Interviewer: How does a small helical binder grip a surface that mixes greasy tryptophans and leucines with charged side chains and exposed loop backbone? The target is Recombination protein 2 from Pasteurellaceae, possibly just one domain of it.

Target sequence: MATLIVKNGRGILYDTGSAWQGGSMAELEILPYLQREGINLDKLILSHDDNDHSGGTKAILKNYPNVELISSSEKNYGESHRTFCIAGKEWEWQEIHFRILSPQKVVARADNPNSCVILLEDGKHRVLLTGDAETKNEQIFARTLGKINVLQVGHHGSKTSTGELLLSHTKPDLAIISSGRWNPWHFPHLSVMKRLKQHQSAVENTAVSGQIRVSFYHDKWKVSRQRTAFFPWYARPIGLSTE

Starting 67-residue minibinder: MSEEERLQEKFYSLNQMEQALFRAVGFVVDGEVSAEDYLRQAKAVYEYRKEVFREYAEYKRRERAKQ

Predicted complex (target, then binder):
């Protein structure tokens, strides 16, 4: 899973996707996209230290050695500049307000409960990035949230995340799930899908839609999907927005 | 973490790796990712896929044996 926030040719990357022997999502997709679009990466935020979120970190740092790494753990990735993701920290980036909601403390190695949870606000729109935060962690921050527009659904739509408390307080207009195209357990879990439907959230799954772009304008926002009926999959399938 | 949960995470990771290869074809065609690097990574994902499916088959055999 990886989420890129882009404004005026500058970017903040939330997670990096997986690494494997001889490769990474960062090298195959993220870095070529950043280079093609001419995006300068200001910050890299790691939700936690699991490979499917942090695996591309070294590849990102090699190409952006001065990027500020924000993480909830003390794990050393070879960064030159690090700050910690701790609840209560906030900053402005290009008139977008970022507020860290969880975790409450730094750990040696961050797992799902230690996910760096961030609220983004531009004055009219609100986006919640949860990493793989679990329902128990959601109890720490869900009651203080209000309505949001976009929720990144934790843990691939696992039943351990996206609880009733979070959804009842945030009532997201759109939930974005990163799940596999094929899996024997049929993620996202039916209980999560039912709960989202009960709260009238639209759902986008990256396994079906491909890359999902959410564009925020002065008085509206829209969702764009990479996959269309007339776009050949072999010709620039990544980074194109069509609607 | 249970054996089932561990396999679920492996299938998720495998699916993400396969989607990354699929989405990167355009970068390869346009010369932004070398064909040699792409093939090396595709081979690694293919070998991992075989491992994950072997582990899943063993898991299913053990589950049937409990019945």
């Amino acid at each position: 899973m990886a989420t890129l926030i882009v404004k005026n040719g500058r970017g903040i990357l939330y997670d990096t996707g997986s690494a494997w022997q001889g490769g990474s999502m960062a090298e195959l997709e993220i870095l070529p996209y950043l280079q093609r679009e001419g995006i300068n990466l200001d910050k890299l935020i790691l939700s936690h230290d699991d490979n499917d979120h942090s695996g591309g970190t070294k590849a990102i740092l090699k190409n952006y050695p001065n990027v500020e790494l924000i993480s909830s753990s003390e794990k050393n990735y070879g960064e030159s500049h690090r700050t910690f993701c701790i609840a209560g920290k906030e900053w402005e980036w290009q008139e977008i307000h970022f507020r860290i909601l969880s975790p409450q403390k730094v750990v040696a190695r961050a797992d799902n409960p230690n996910s760096c949870v961030i609220l983004l606000e531009d004055g009219k729109h609100r986006v919640l990035l949860t990493g793989d935060a679990e329902t128990k962690n959601e109890q720490i921050f869900a009651r203080t949230l209000g309505k949001i527009n976009v929720l990144q659904v934790g843990h691939h739509g696992s039943k351990t995340s996206t609880g009733e408390l979070l959804l009842s307080h945030t009532k997201p207009d759109l939930a974005i799930i990163s799940s596999g195209r094929w899996n024997p357990w049929h993620f996202p879990h039916l209980s999560v899908m039912k709960r989202l439907k009960q709260h009238q959230s639209a759902v986008e799954n990256t396994a079906v839609s491909g890359q999902i772009r959410v564009s925020f304008y002065h008085d509206k926002w829209k969702v764009s999907r990479q996959r269309t009926a007339f776009f050949p999959w072999y010709a620039r399938p990544i980074g194109l927005s069509t609607e | 973490m249970s054996e089932e949960e561990r396999l679920q995470e492996k299938f998720y990771s495998l699916n993400q790796m396969e989607q990354a290869l699929f989405r990167a074809v355009g970068f390869v065609v346009d010369g932004e990712v070398s064909a040699e690097d792409y093939l090396r990574q595709a081979k690694a994902v293919y070998e991992y896929r075989k491992e994950v499916f072997r582990e899943y088959a063993e898991y299913k055999r053990r589950e049937r044996a409990k019945q």

Designer: It needs both nonpolar packing and well-placed polar partners, offered here by two helices and their connecting loop. Every structure and outcome we discuss is a computed prediction, untested by experiment.

Interviewer: What does the binder variant E4D/A20G do?

Designer: Computed binding goes down, and no reliable bound arrangement emerges. In the starting binder's first helix, E4 hydrogen-bonds to and rests against target W185, while A20 touches target E29. Aspartate shortens the reach and glycine can loosen a helix, so either could be responsible.

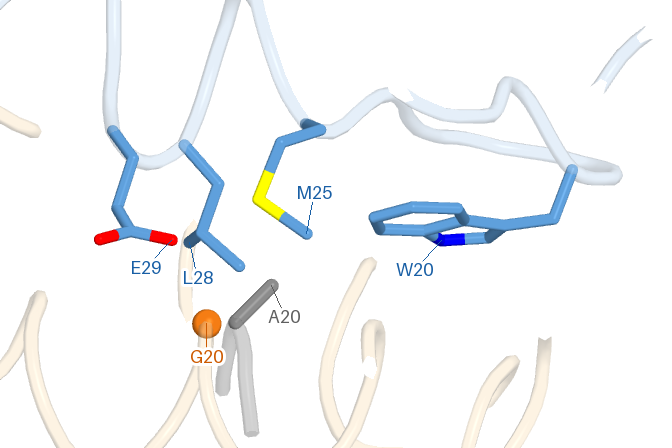
Binder A20G near target W20, M25, L28 and E29, with the old side chain gray, the new one orange and target residues blue. In every panel, a dashed line is a polar contact in that particular model; only those that persist from model to model count as bonds in the text.

Interviewer: And Y56L, in the second helix?

Designer: Computed binding hardly moves. Leucine covers target P184 and W185 as tyrosine does, though binder F53 loses touch with target W182. An aromatic ring seems optional here, and the starting design remains the current lead.

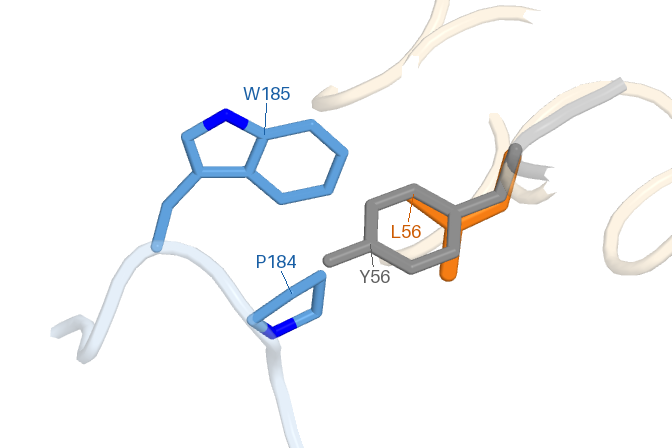
Binder Y56L beside target P184 and W185.

Interviewer: What about F27R?

Designer: Computed binding falls, with no dependable placement of the binder. F27 lies against target E29, P32, Y33 and R36. Arginine probably fits that helical surface less well than a flat ring, and could repel R36.

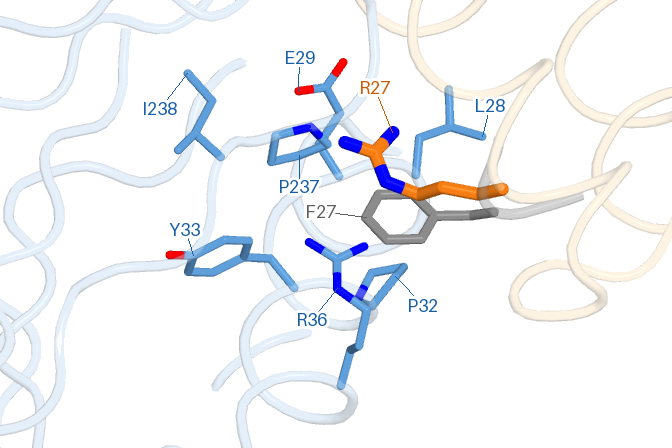
Binder F27R with target E29, P32, Y33 and R36.

Interviewer: How does Y12F/R23N fare?

Designer: Computed binding goes up, making this the current lead. Binder Y12 contacts target D52, H156 and S179 and hydrogen-bonds to S178; without the hydroxyl, F12 settles against H156 and F187. N23 trades arginine's salt bridge to target E29 for hydrogen bonds to E29 and R227. Elsewhere, binder Q16 gains hydrogen bonds to target M1 and S18, while binder E9 loses one to H156. Neither substitution can be credited alone.

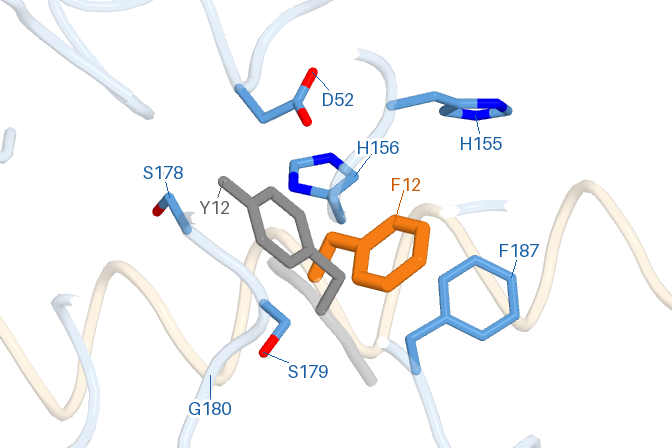
Binder Y12F among target D52, H156, S178 and F187.

Interviewer: What happens with L7R/Q8I?

Designer: It lowers computed binding. Binder position 7 still touches target W185, and position 8 still touches W185 and F187, so the contacts don't explain the drop.

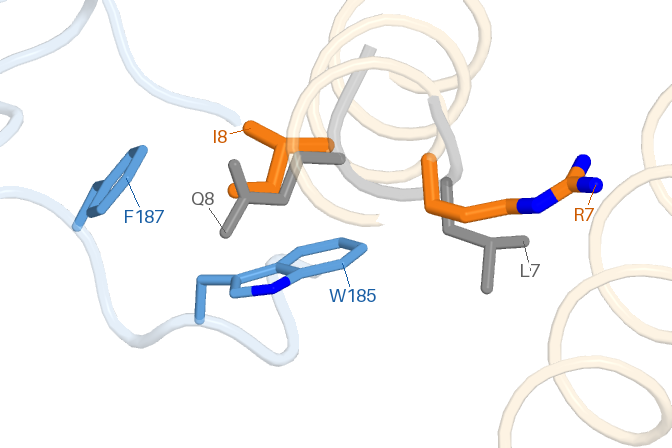
Binder L7R and Q8I beside target W185 and F187.

Interviewer: And E4S/F53Y?

Designer: Computed binding is essentially unchanged. Serine keeps the hydrogen bond to target W185 but gives up glutamate's packing, and tyrosine meets target W182 as phenylalanine does. The current lead keeps E4 and F53.

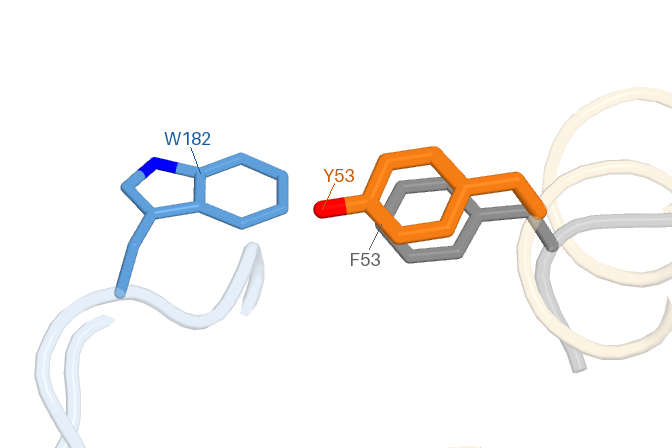
Binder F53Y next to target W182.

Interviewer: What comes of Q41R/F53M?

Designer: Computed binding goes down. Q41, in the binder's second helix, hydrogen-bonds to target W20 and the S24 backbone, and contacts G22, G23 and L28. Arginine instead bonds to the G22 backbone and forms a salt bridge with E27, still touching L28. Meanwhile, M53 has no lasting contact to replace phenylalanine's with target W182. Either change may outweigh the new salt bridge.

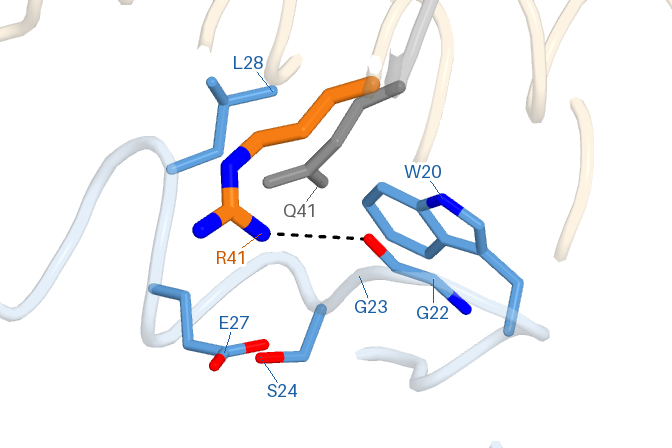
Binder Q41R with target W20, G22, S24, E27 and L28.

Interviewer: How about D30W/Q41I?

Designer: Computed binding drops, and the binder's position becomes uncertain. Tryptophan cannot make D30's salt bridge to target R36, and branched isoleucine lacks Q41's hydrogen-bonding amide. Both are plausible costs.

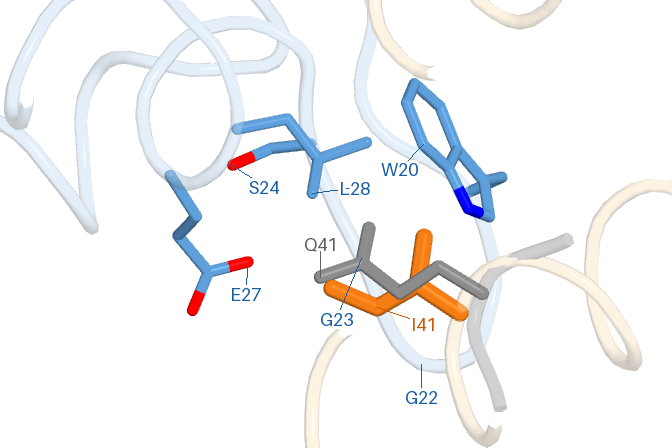
Binder Q41I near target W20, G22, G23, S24 and L28.

Interviewer: And Q41A alone?

Designer: Up goes computed binding, and this becomes the current lead. Glutamine's side-chain bonds vanish, but the binder backbone at A41 hydrogen-bonds to target W20 and the G22 backbone. Alanine nestles against W20 and L28, and binder R40 now reaches G22. A small side chain probably lets the helix approach this glycine-rich loop more closely than glutamine, arginine or isoleucine would.

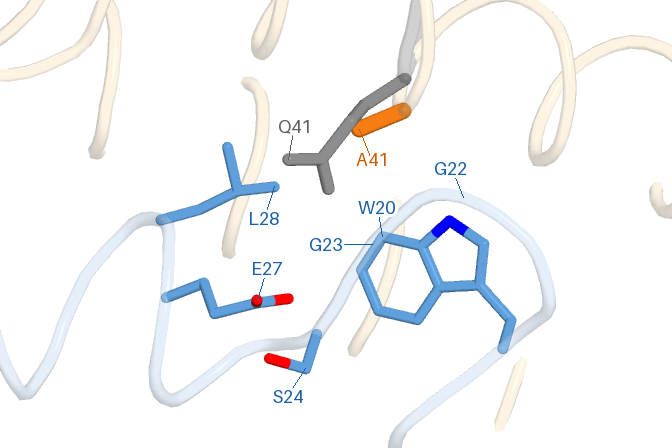
Binder Q41A with target W20, G22, G23, S24 and L28.

Interviewer: What does L14R/Q16E give?

Designer: A steep fall in computed binding. Binder L14 rests on target W182, whereas arginine bonds to the backbone of R181 and W182. E16 keeps glutamine's bonds to target M1 and S18 but loses D52. Binder N15 also loses its bond to the W182 backbone, and binder L21 leaves target L28. Disturbing the W182 patch may be costly, though the pair doesn't isolate a cause.

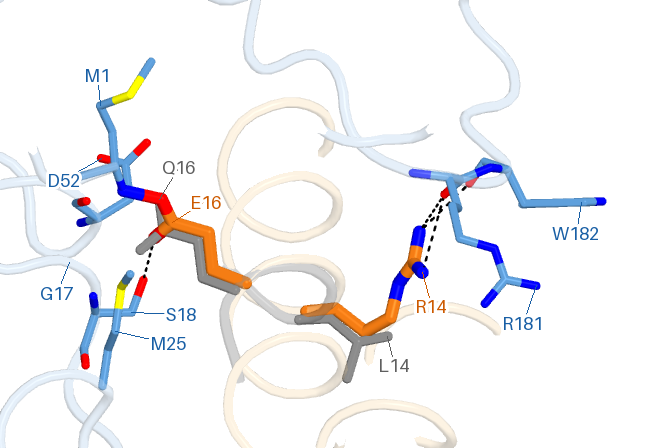
Binder L14R and Q16E with target M1, S18, D52, R181 and W182.

Interviewer: And S13H/F27I?

Designer: Computed binding goes down sharply, leaving no trustworthy model of the complex. Binder S13 only grazes target S18, N51 and D52, so histidine may be too bulky there. Isoleucine is greasy, but may not cover target P32 and Y33 as F27's ring does.

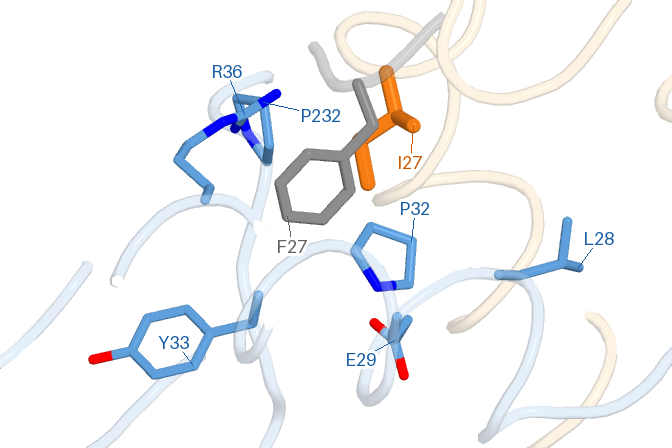
Binder F27I near target E29, P32, Y33 and R36.

Interviewer: What about Q16E/A20T?

Designer: This pair raises computed binding and becomes the current lead. E16 again bonds to target S18 and the M1 backbone, and exchanges D52 for contact with M25. T20 adds target W20 to alanine's contacts with M25 and L28, although binder L21 and A41 lose L28. Threonine may fill this space better. Evidently E16 can be accommodated, which casts suspicion on L14R in the earlier pair.

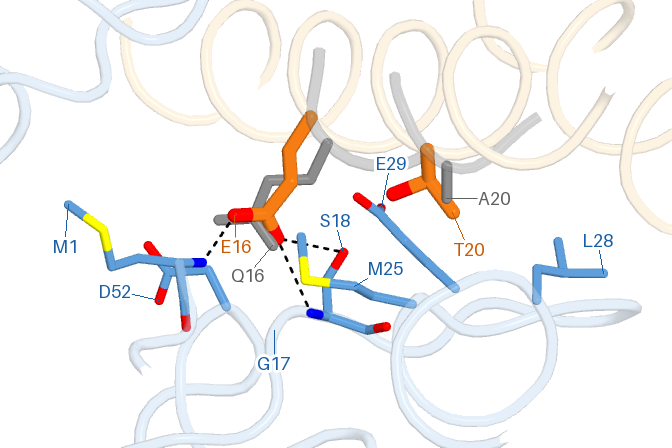
Binder Q16E and A20T with target M1, S18, M25, L28 and D52.

Interviewer: How does Y59W do?

Designer: Computed binding stays about level. Binder Y59 has no persistent target contact, while tryptophan reaches target W185. That extra touch brings no clear benefit, so Y59 stays.

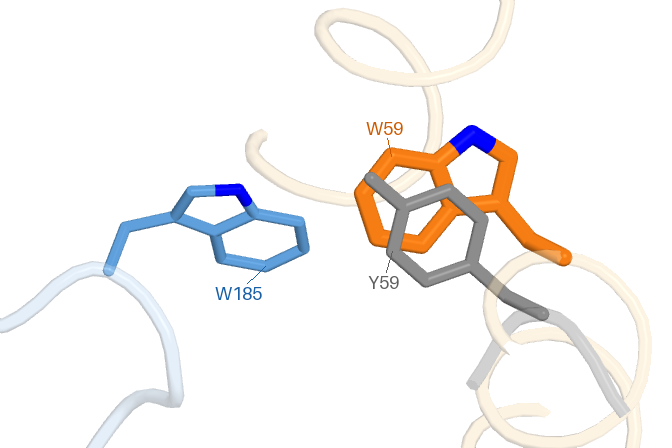
Binder Y59W beside target W185.

Interviewer: And V25I/A44G?

Designer: Computed binding rises, so both substitutions join the current lead. Neither valine nor isoleucine at binder position 25 steadily touches the target, and position 44 only brushes target W20 and Q21, before and after. Elsewhere, binder T20 gains a hydrogen bond to target E29, and A41 regains L28. The helices may sit slightly differently, but the local contacts offer no direct explanation.

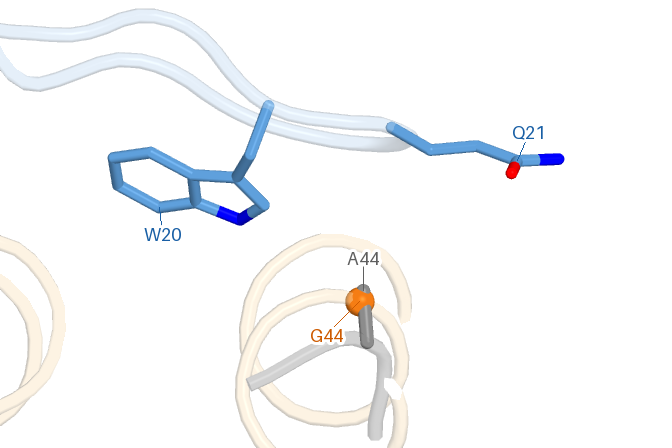
Binder A44G near target W20 and Q21.

Interviewer: What is the effect of F12P/R40K?

Designer: Computed binding plunges. Proline touches target D52 in place of phenylalanine's H156 and F187, and K40 only skims the G22 that arginine leans on. Binder E4 also loses target W185, while binder E5 gains a salt bridge to target K159. Proline lacks a backbone NH and may distort the first helix, although lysine could contribute too.

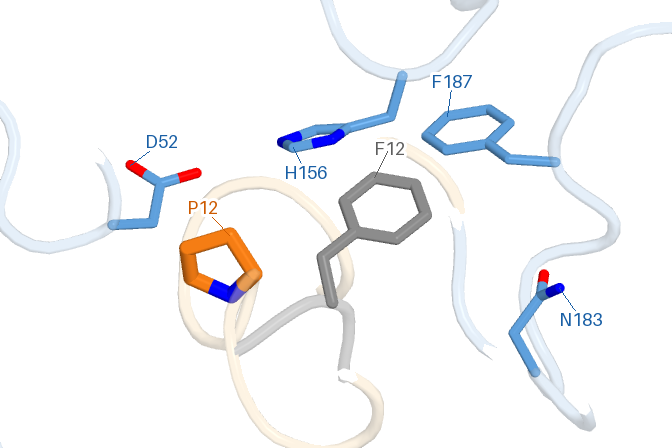
Binder F12P with target D52, H156 and F187.

Interviewer: And D37F?

Designer: Computed binding goes down. Binder D37 scarcely meets target G22, whereas phenylalanine contacts G23, E27 and L28. However, binder V33 loses L28 and R40 loses G22. Binder E9 also approaches the like-charged target D50, though binder E18 gains a salt bridge to target R181. The ring may wedge its neighbors away from the target.

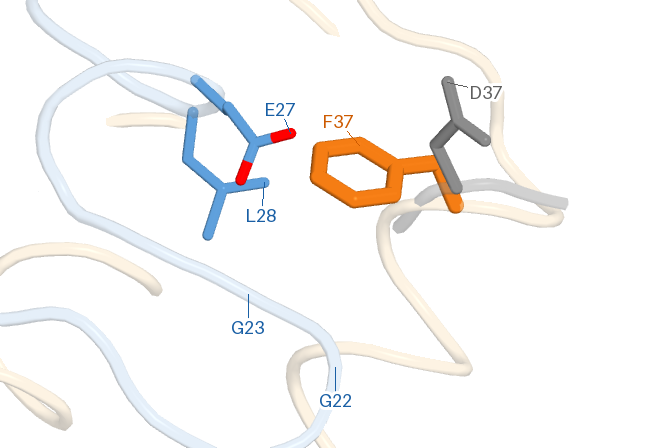
Binder D37F with target G22, G23, E27 and L28.

Interviewer: What about F22A/F27Y?

Designer: There is no real change in computed binding, and the current lead stands. Alanine gives up F22's contacts with target R227, A235 and P237 and touches W233. Tyrosine preserves F27's contacts with target E29, P32, Y33 and R36, consistent with the ring being what matters at position 27.

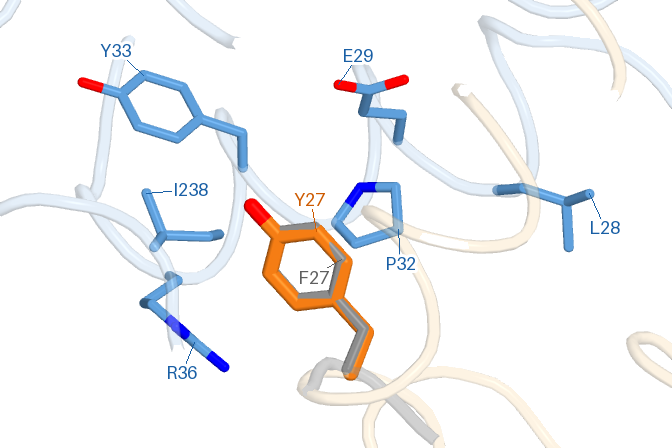
Binder F27Y with target E29, P32, Y33 and R36.

Interviewer: Which design comes out best overall?

Designer: The one carrying Y12F/Q16E/A20T/R23N/V25I/Q41A/A44G. Its computed binding is far above the starting design's, and its interface is predicted with confidence.

Final sequence: MSEEERLQEKFFSLNEMEQTLFNAIGFVVDGEVSAEDYLRAAKGVYEYRKEVFREYAEYKRRERAKQ

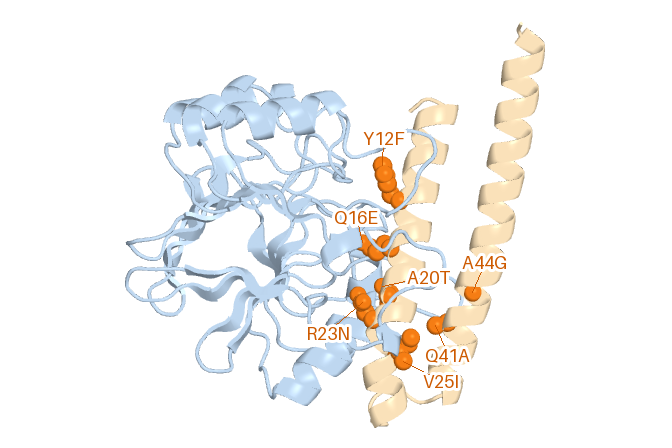
The final complex, with the target pale blue, the binder pale orange and side chains that differ from the start as orange spheres.

Interviewer: So what does this target want from a binder?

Designer: The predictions favor nonpolar cover for target W182, P184 and W185, supplied by binder L7, F11, F53 and Y56, with F12 against target H156 and F187. Around target W20 and L28, they favor binder M17 and V45 alongside compact residues: T20, A24 and especially A41, whose backbone bonds to the loop. Binder position 27 appears to need an aromatic ring over target P32 and Y33.

Polar partners complete the modelled interface: binder N15 bonds to the target W182 backbone, E16 to M1 and S18, and T20 and N23 to E29, while D30 and E32 pair with target R36.

The predictions argue against arginine at binder position 27 and a bulky ring at 37. Less certainly, because those substitutions come in pairs, they discourage proline at 12, arginine at 14 and large side chains at 13 or 41. An added contact or salt bridge seems worthwhile only if the surrounding fit survives.